Interviewer: The target is a heavy metal-responsive transcriptional regulator from Bacteroidota.

Target sequence: MLIGEIAQKTNLSRDTIRFYEKKGLIQVERTVSEWNNYKDYKEETLHKLILIKKAKGFGFTLNEISDIITMYDLNEATCEIMGAKIKEKLHTIDKKISDLQEMKMTIIRRVEQARNECISTPKANCQSL

Starting minibinder: SSRLDRAFDRAMRVIRRYSRGNGEKFFLMILDFFEYLRRSGSSLEDFTADDLRRFLREYRRRQ

Predicted starting complex, target first:
């Protein structure tokens, strides 16, 4: 299939698909004919793009996705290994949420301190802070 | 959390059987299940066996 069709089926931009090809995440065959020279995207490539899109949406990096694809290509991707990768990613996400929540609470405390200092020293424009 | 770990382990056991040991299918099904939970408003830590059964029914229809 051509790049326009595979972009439509994956809901990815053509530039995104070209970027993944440049990074070596997908391999695309060129078709050379009398009339043109174009890239032919196979069904296997469609499946890899779907995998990349879903894994990115879950929070996997392109390097992590590259490792996952390599393991699939070598028939080394077991349920055990894949499950461990997802579980590890969940723990990483959980820690990021916790860290972001702590940062949010720190900001709220600083805003409350500034408001309390403004209130205990009344001035006409304290509300504008 | 240990609650998240136990819930994840339950999902993995069921989906592993459904995928028949295919690691690629297993990986994609787990991610699809988490997206299903997100859409339905369920928590990753608190999903039920019914959530998983409903997901598998819908997954089967799309095959």
């Amino acid at each position: 299939m051509l790049i326009g069709e595979i972009a439509q089926k994956t809901n990815l931009s053509r530039d995104t698909i070209r970027f993944y090809e440049k990074k070596g995440l997908i391999q695309v065959e060129r078709t050379v004919s009398e009339w043109n020279n174009y890239k032919d995207y196979k069904e296997e490539t469609l499946h890899k793009l779907i995998l990349i899109k879903k894994a990115k949406g879950f929070g996997f990096t392109l390097n992590e996705i590259s490792d996952i694809i390599t393991m699939y290509d070598l028939n080394e991707a077991t349920c055990e290994i894949m499950g461990a990768k997802i579980k590890e990613k969940l723990h990483t996400i959980d820690k990021k949420i916790s860290d972001l929540q702590e940062m949010k609470m720190t900001i709220i405390r600083r805003v409350e301190q500034a408001r309390n200092e403004c209130i205990s020293t009344p001035k006409a424009n304290c509300q504008s802070l | 959390s240990s609650r998240l770990d136990r819930a994840f382990d339950r999902a993995m056991r069921v989906i592993r059987r459904y995928s028949r040991g295919n690691g690629e299918k297993f990986f994609l099904m787990i991610l699809d299940f988490f997206e299903y939970l997100r859409r339905s408003g369920s928590s990753l830590e608190d999903f039920t066996a019914d959530d998983l059964r409903r997901f598998l029914r819908e997954y089967r229809r799309r095959q």

Designer: Every structure and every effect on binding here is a computed prediction, not a measurement.

Interviewer: What happens when the binder takes E24R, F26K and L31F together?

Designer: Predicted affinity is far lower. In the starting binder, Glu24 touches target Tyr72, Phe26 covers target Cys79, Met82 and Gly83, and Leu31 meets target Lys54, Ala55 and Phe58. The mutant cannot be placed reliably. Lysine may suit Phe26's nonpolar patch poorly, but no substitution is isolated.

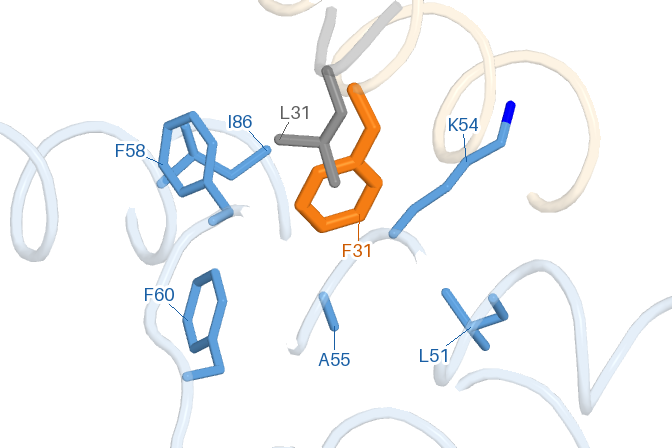
L31F near target Lys54, Ala55 and Phe58, with the old side chain gray, the new one orange and target residues blue. Throughout, dashed lines are the polar contacts of just the one model drawn; a bond that most other predictions lack is treated as absent in the text.

Interviewer: How about R16T, G21Q and F27I?

Designer: They are expected to reduce affinity sharply, and the binding geometry becomes uncertain. Originally, binder Arg16 rests on target Cys79, which the binder's loop residue Gly21 grazes. Binder Phe27 sits among target Ala55, Phe60, Ile68, Met82 and Ile86, a hydrophobic pocket that isoleucine might underfill.

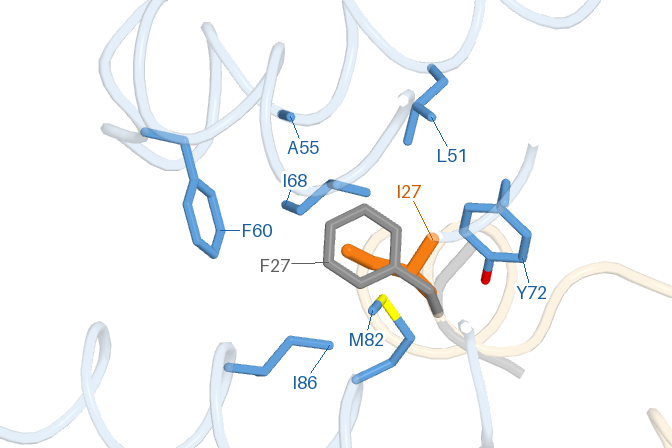
F27I among target Phe60, Ile68, Met82 and Ile86.

Interviewer: And L28F alone, on helix 2?

Designer: Predicted affinity is lower. The leucine touches target Leu51, while the ring also reaches target His47, Ile50 and Lys54. Binder Leu31 loses target Ala55, however, so the added bulk may disturb neighboring packing.

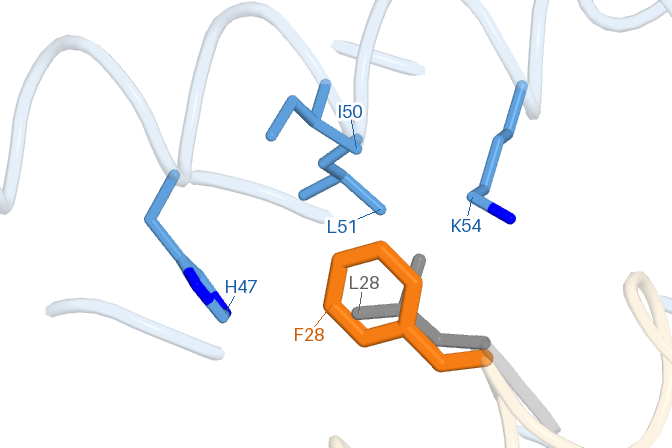
L28F beside target His47, Ile50, Leu51 and Lys54.

Interviewer: What does L31A do?

Designer: It is expected to reduce affinity greatly. Alanine keeps target Lys54 and Phe58 but misses Ala55, and binder Phe27 shifts away from target Ile68. A methyl group probably leaves this site underfilled.

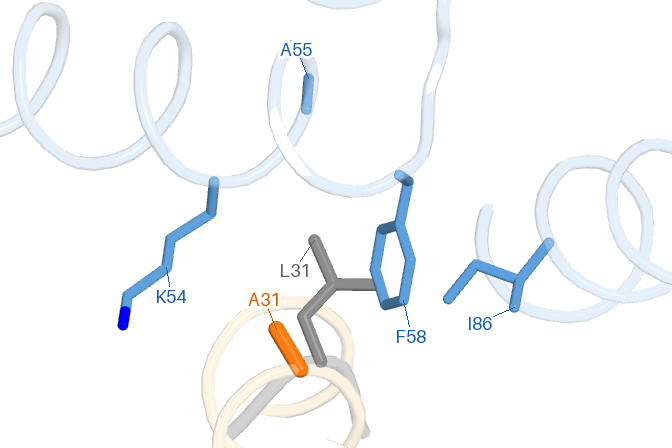
L31A beside target Lys54, Ala55 and Phe58.

Interviewer: And L31F by itself?

Designer: This mutant has lower predicted affinity, though it falls less than with alanine. The ring keeps leucine's partners and adds target Phe60, but binder Phe27 loses target Ala55. The two binder rings may compete for room.

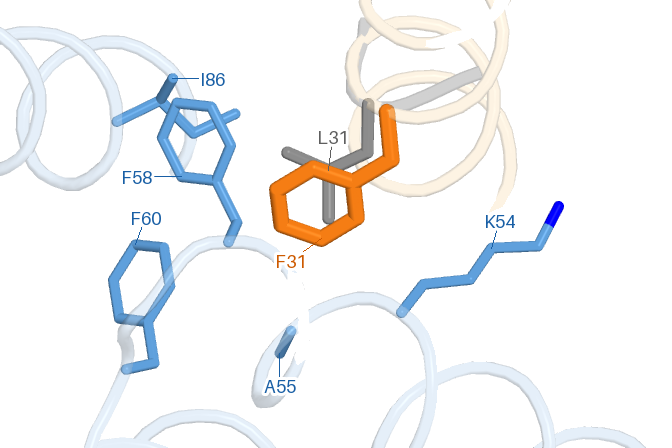
L31F with target Ala55, Phe58 and Phe60.

Interviewer: What about F8T, D32Q and F34L?

Designer: Together they are expected to reduce affinity. On helix 1, binder Phe8 lies against target Ile86, Lys87 and Leu90, and the smaller threonine loses Ile86. Binder Gln32 gives up aspartate's salt bridge to target Lys54, which pairs with binder Glu35 instead. Binder Leu34 retains target Phe58 and Leu90. The individual costs cannot be separated.

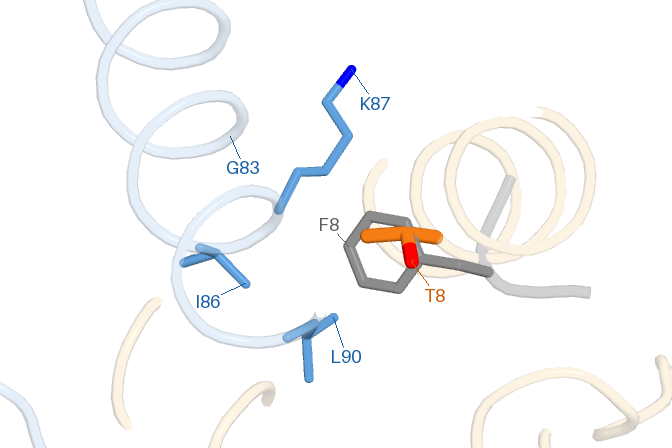
F8T near target Ile86, Lys87 and Leu90.

Interviewer: How does L31W fare?

Designer: Predicted affinity is much lower. Tryptophan touches target Gly57 in place of Ala55, and binder Phe27 loses target Ile68. With alanine and phenylalanine also falling short, the site seems to favor leucine's size and shape.

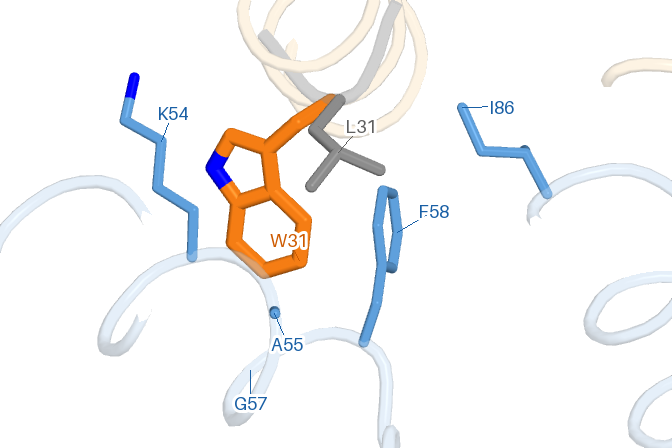
L31W near target Ala55, Gly57 and Phe58.

Interviewer: What comes of M12T, F26A and L28E?

Designer: They are expected to reduce affinity substantially. The binder shifts position: its residues 12 and 26 leave the target patch around Gly83 for target Tyr72, which Thr12 only brushes. Binder Glu28 keeps target Leu51. Losing the phenylalanine may remove an anchor, although the other substitutions could contribute.

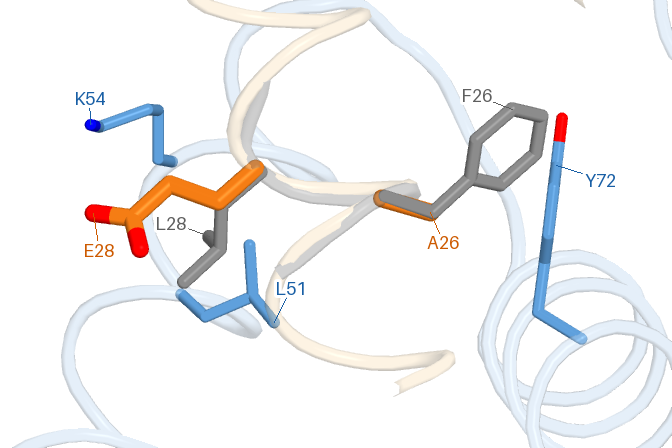
F26A and L28E near target Leu51, Lys54 and Tyr72, with the old binder overlaid on the new pose.

Interviewer: And F8Y, L28M and L31Q?

Designer: Predicted affinity is far lower, with no dependable arrangement from which to read contacts. Binder positions 8 and 31 both gain polar groups at largely nonpolar sites, where shedding water could be costly. The starting design remains the current lead.

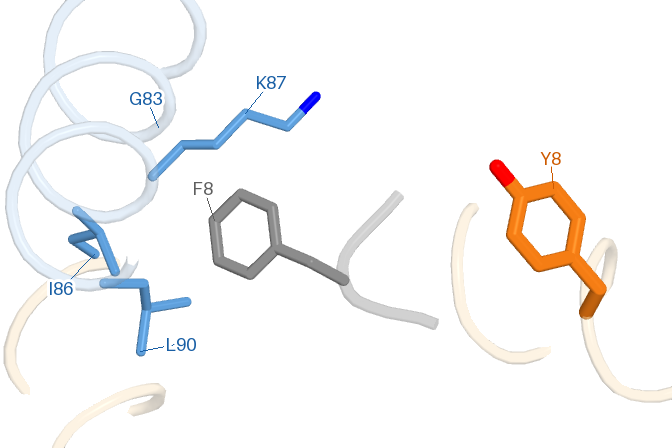
F8Y near target Ile86, Lys87 and Leu90, with the mutant overlaid on the earlier pose.

Interviewer: What does I30M do on helix 2?

Designer: It is expected to enhance affinity, and this mutant becomes the current lead. Methionine touches target Ile86, as isoleucine does. Binder Leu31 now reaches that residue too, and binder Phe8 gains target Gly83 as binder Met12 recedes from it. A flexible, unbranched side chain may let its neighbors settle better.

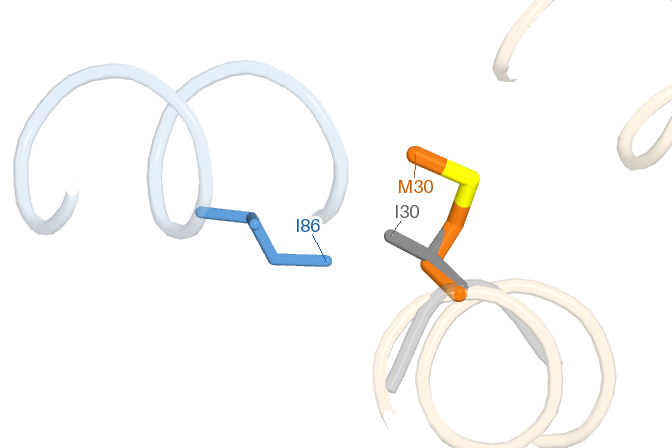
I30M beside target Ile86.

Interviewer: What about D9E, R16N and M30I?

Designer: Predicted affinity is much lower. Binder Glu9 preserves the salt bridge to target Lys87. Binder Asn16 keeps target Cys79 but loses the salt bridge that arginine makes with target Glu80 in the current lead. Isoleucine's return comes with the loss of the packing just gained, so both charge and fit may matter.

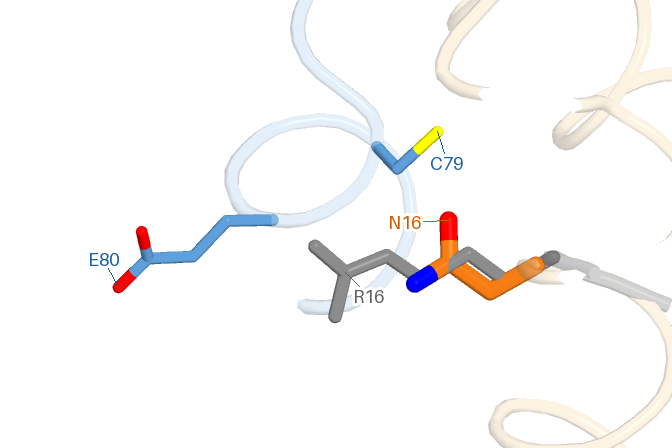
R16N near target Cys79 and Glu80.

Interviewer: And R16H, F26L and M30Q?

Designer: That combination is expected to reduce affinity markedly. Binder His16 lacks the bridge to target Glu80, and binder Leu26 keeps target Cys79 but loses Met82 and Gly83. Binder Gln30 still meets target Ile86, though an amide probably suits that hydrocarbon less well.

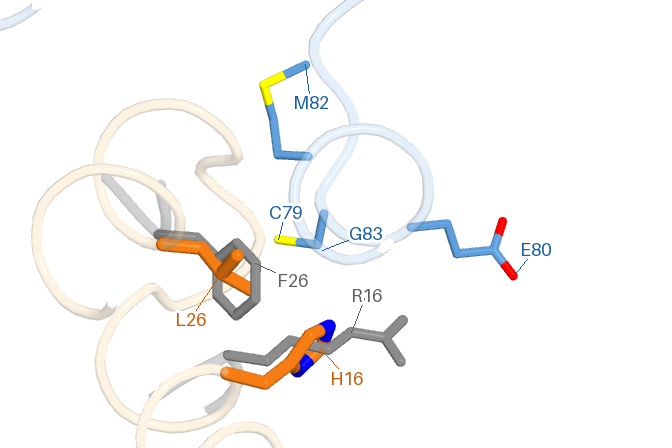
F26L and R16H near target Cys79, Glu80, Met82 and Gly83.

Interviewer: How does R62S fare, on helix 3?

Designer: Predicted affinity is about the same. Neither side chain makes lasting contact with the target, and the substitution is not kept.

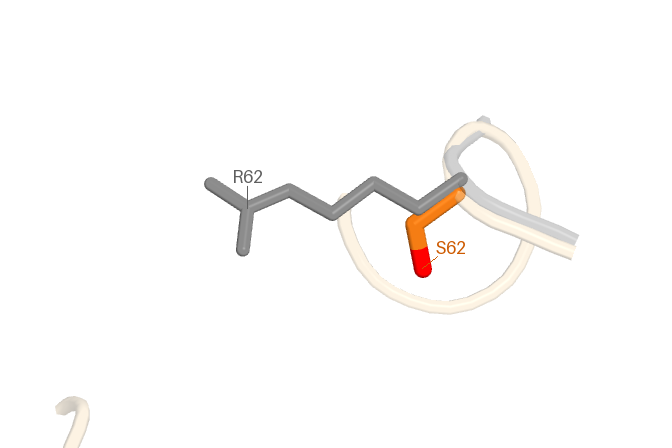
R62S, with no target residue close enough to draw.

Interviewer: And F55L, on the same helix?

Designer: It leaves predicted affinity essentially unchanged. Neither residue engages the target steadily, and despite small packing shifts elsewhere, the current lead stands.

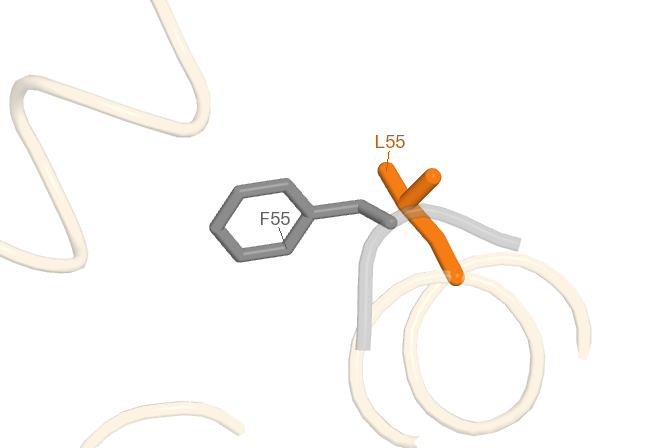
F55L, with no target residue near enough to show.

Interviewer: What happens with G23D, on helix 2?

Designer: Predicted affinity is lower. Aspartate keeps glycine's backbone hydrogen bond to target Tyr72, touches target Ala77 and Thr78, and hydrogen bonds to the backbone of target Cys79. Yet binder Phe26 loses target Met82, and binder Phe34 loses target Ile86. The new contacts may not repay the lost hydrophobic packing.

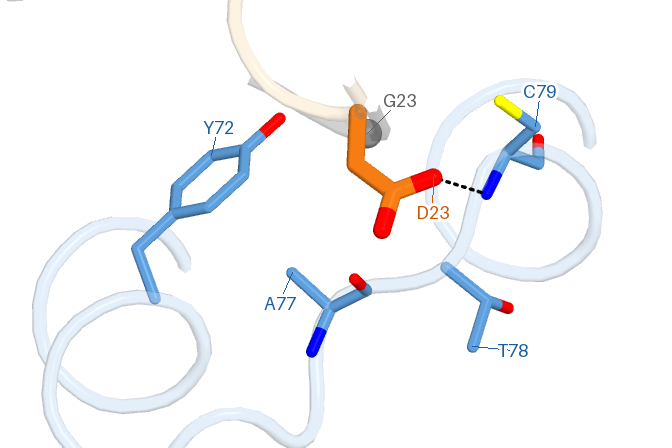
G23D near target Tyr72, Ala77, Thr78 and Cys79.

Interviewer: What about L31Y, F34H and L44Y?

Designer: They are expected to reduce affinity greatly. Binder Tyr31 trades target Ala55 and Ile86 for Gly57, resembling tryptophan there. Binder His34 keeps target Phe58 but loses Ile86 and Leu90, while binder Tyr44, in a loop, retains target Leu90. Poorer nonpolar packing along helix 2 is a plausible cause.

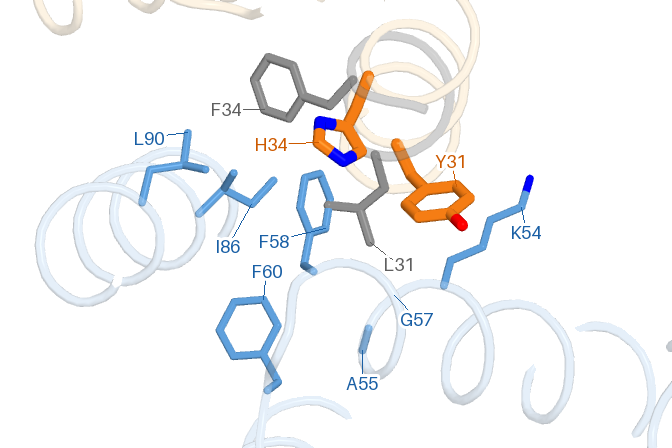
L31Y and F34H near target Ala55, Phe58, Ile86 and Leu90.

Interviewer: And M12Y, L28E and L44P?

Designer: Predicted affinity is higher, so all three join Met30 in the current lead. Binder Tyr12 lies against target Gly83, which methionine only grazes. Binder Glu28 keeps target Leu51 and hydrogen bonds to target Tyr72, whose bond to binder Gly23 disappears. Binder Pro44 leaves target Leu90, binder Leu4 picks it up, and binder Asp5 gains a salt bridge to target Lys87. No substitution earns sole credit, and L28E also appears in an earlier losing mutant.

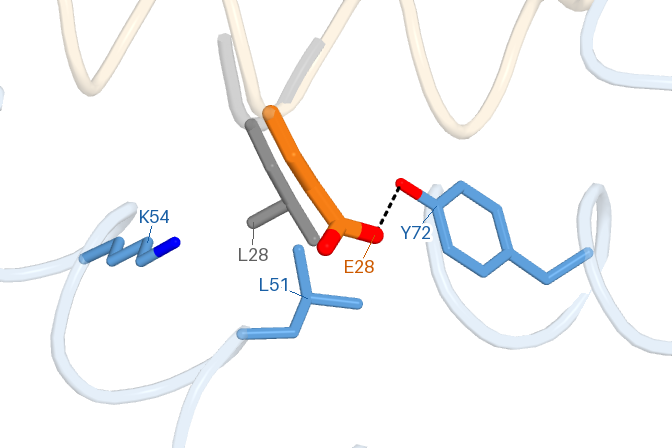
L28E near target Leu51, Lys54 and Tyr72.

Interviewer: What do L4I, E24D and L31Y do?

Designer: Predicted affinity is far lower. In the current lead, binder Leu4 touches target Leu90 and Asp94, and binder Glu24 lies against target Tyr72 with a backbone hydrogen bond. The mutant's placement is too uncertain to explain the loss, though binder Tyr31 fits the pattern of rings faring poorly there.

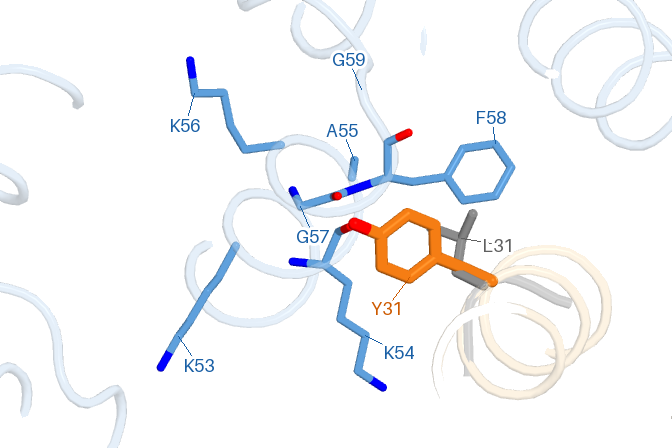
L31Y near target Lys54, Ala55 and Phe58, with the mutant overlaid on the earlier pose.

Interviewer: Which design comes out best overall?

Designer: The one carrying M12Y, L28E, I30M and L44P, whose predicted affinity is far higher than the starting design's, with a confidently modelled interface.

Final sequence: SSRLDRAFDRAYRVIRRYSRGNGEKFFEMMLDFFEYLRRSGSSPEDFTADDLRRFLREYRRRQ

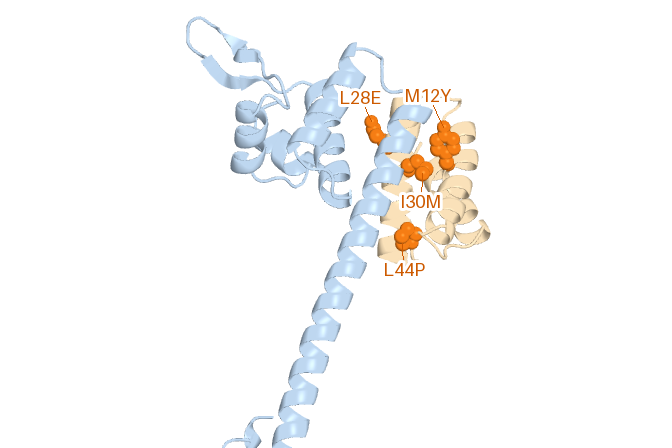
The final complex, with the target pale blue, the binder pale orange and side chains that differ from the start as orange spheres.

Interviewer: So what does this target want from a binder?

Designer: The predictions favor a closely fitted hydrophobic face on helix 2. Binder Phe26 covers target Cys79 and Met82, binder Phe27 fills the pocket by target Phe60 and Ile68, and binder Phe34 meets target Phe58 and Leu90. From helix 1, binder Phe8 adds packing on target Ile86 and Leu90. Support for these rings comes from combined substitutions, while single ones directly favor leucine at binder position 31 and methionine over isoleucine at 30.

Around that face, the favored design sets binder Tyr12 against target Gly83, binder Asp5 and Asp9 against target Lys87, binder Asp32 against target Lys54, and binder Glu24 and Glu28 against target Tyr72. It also keeps binder Arg16 on target Cys79. The helix 3 substitutions make little difference.

The predictions discourage alanine or aromatic rings at binder position 31, phenylalanine at 28, aspartate at 23 and, less certainly, smaller or polar replacements for the interface phenylalanines. Extra contacts alone do not ensure higher predicted affinity, since they can come at the expense of neighboring packing.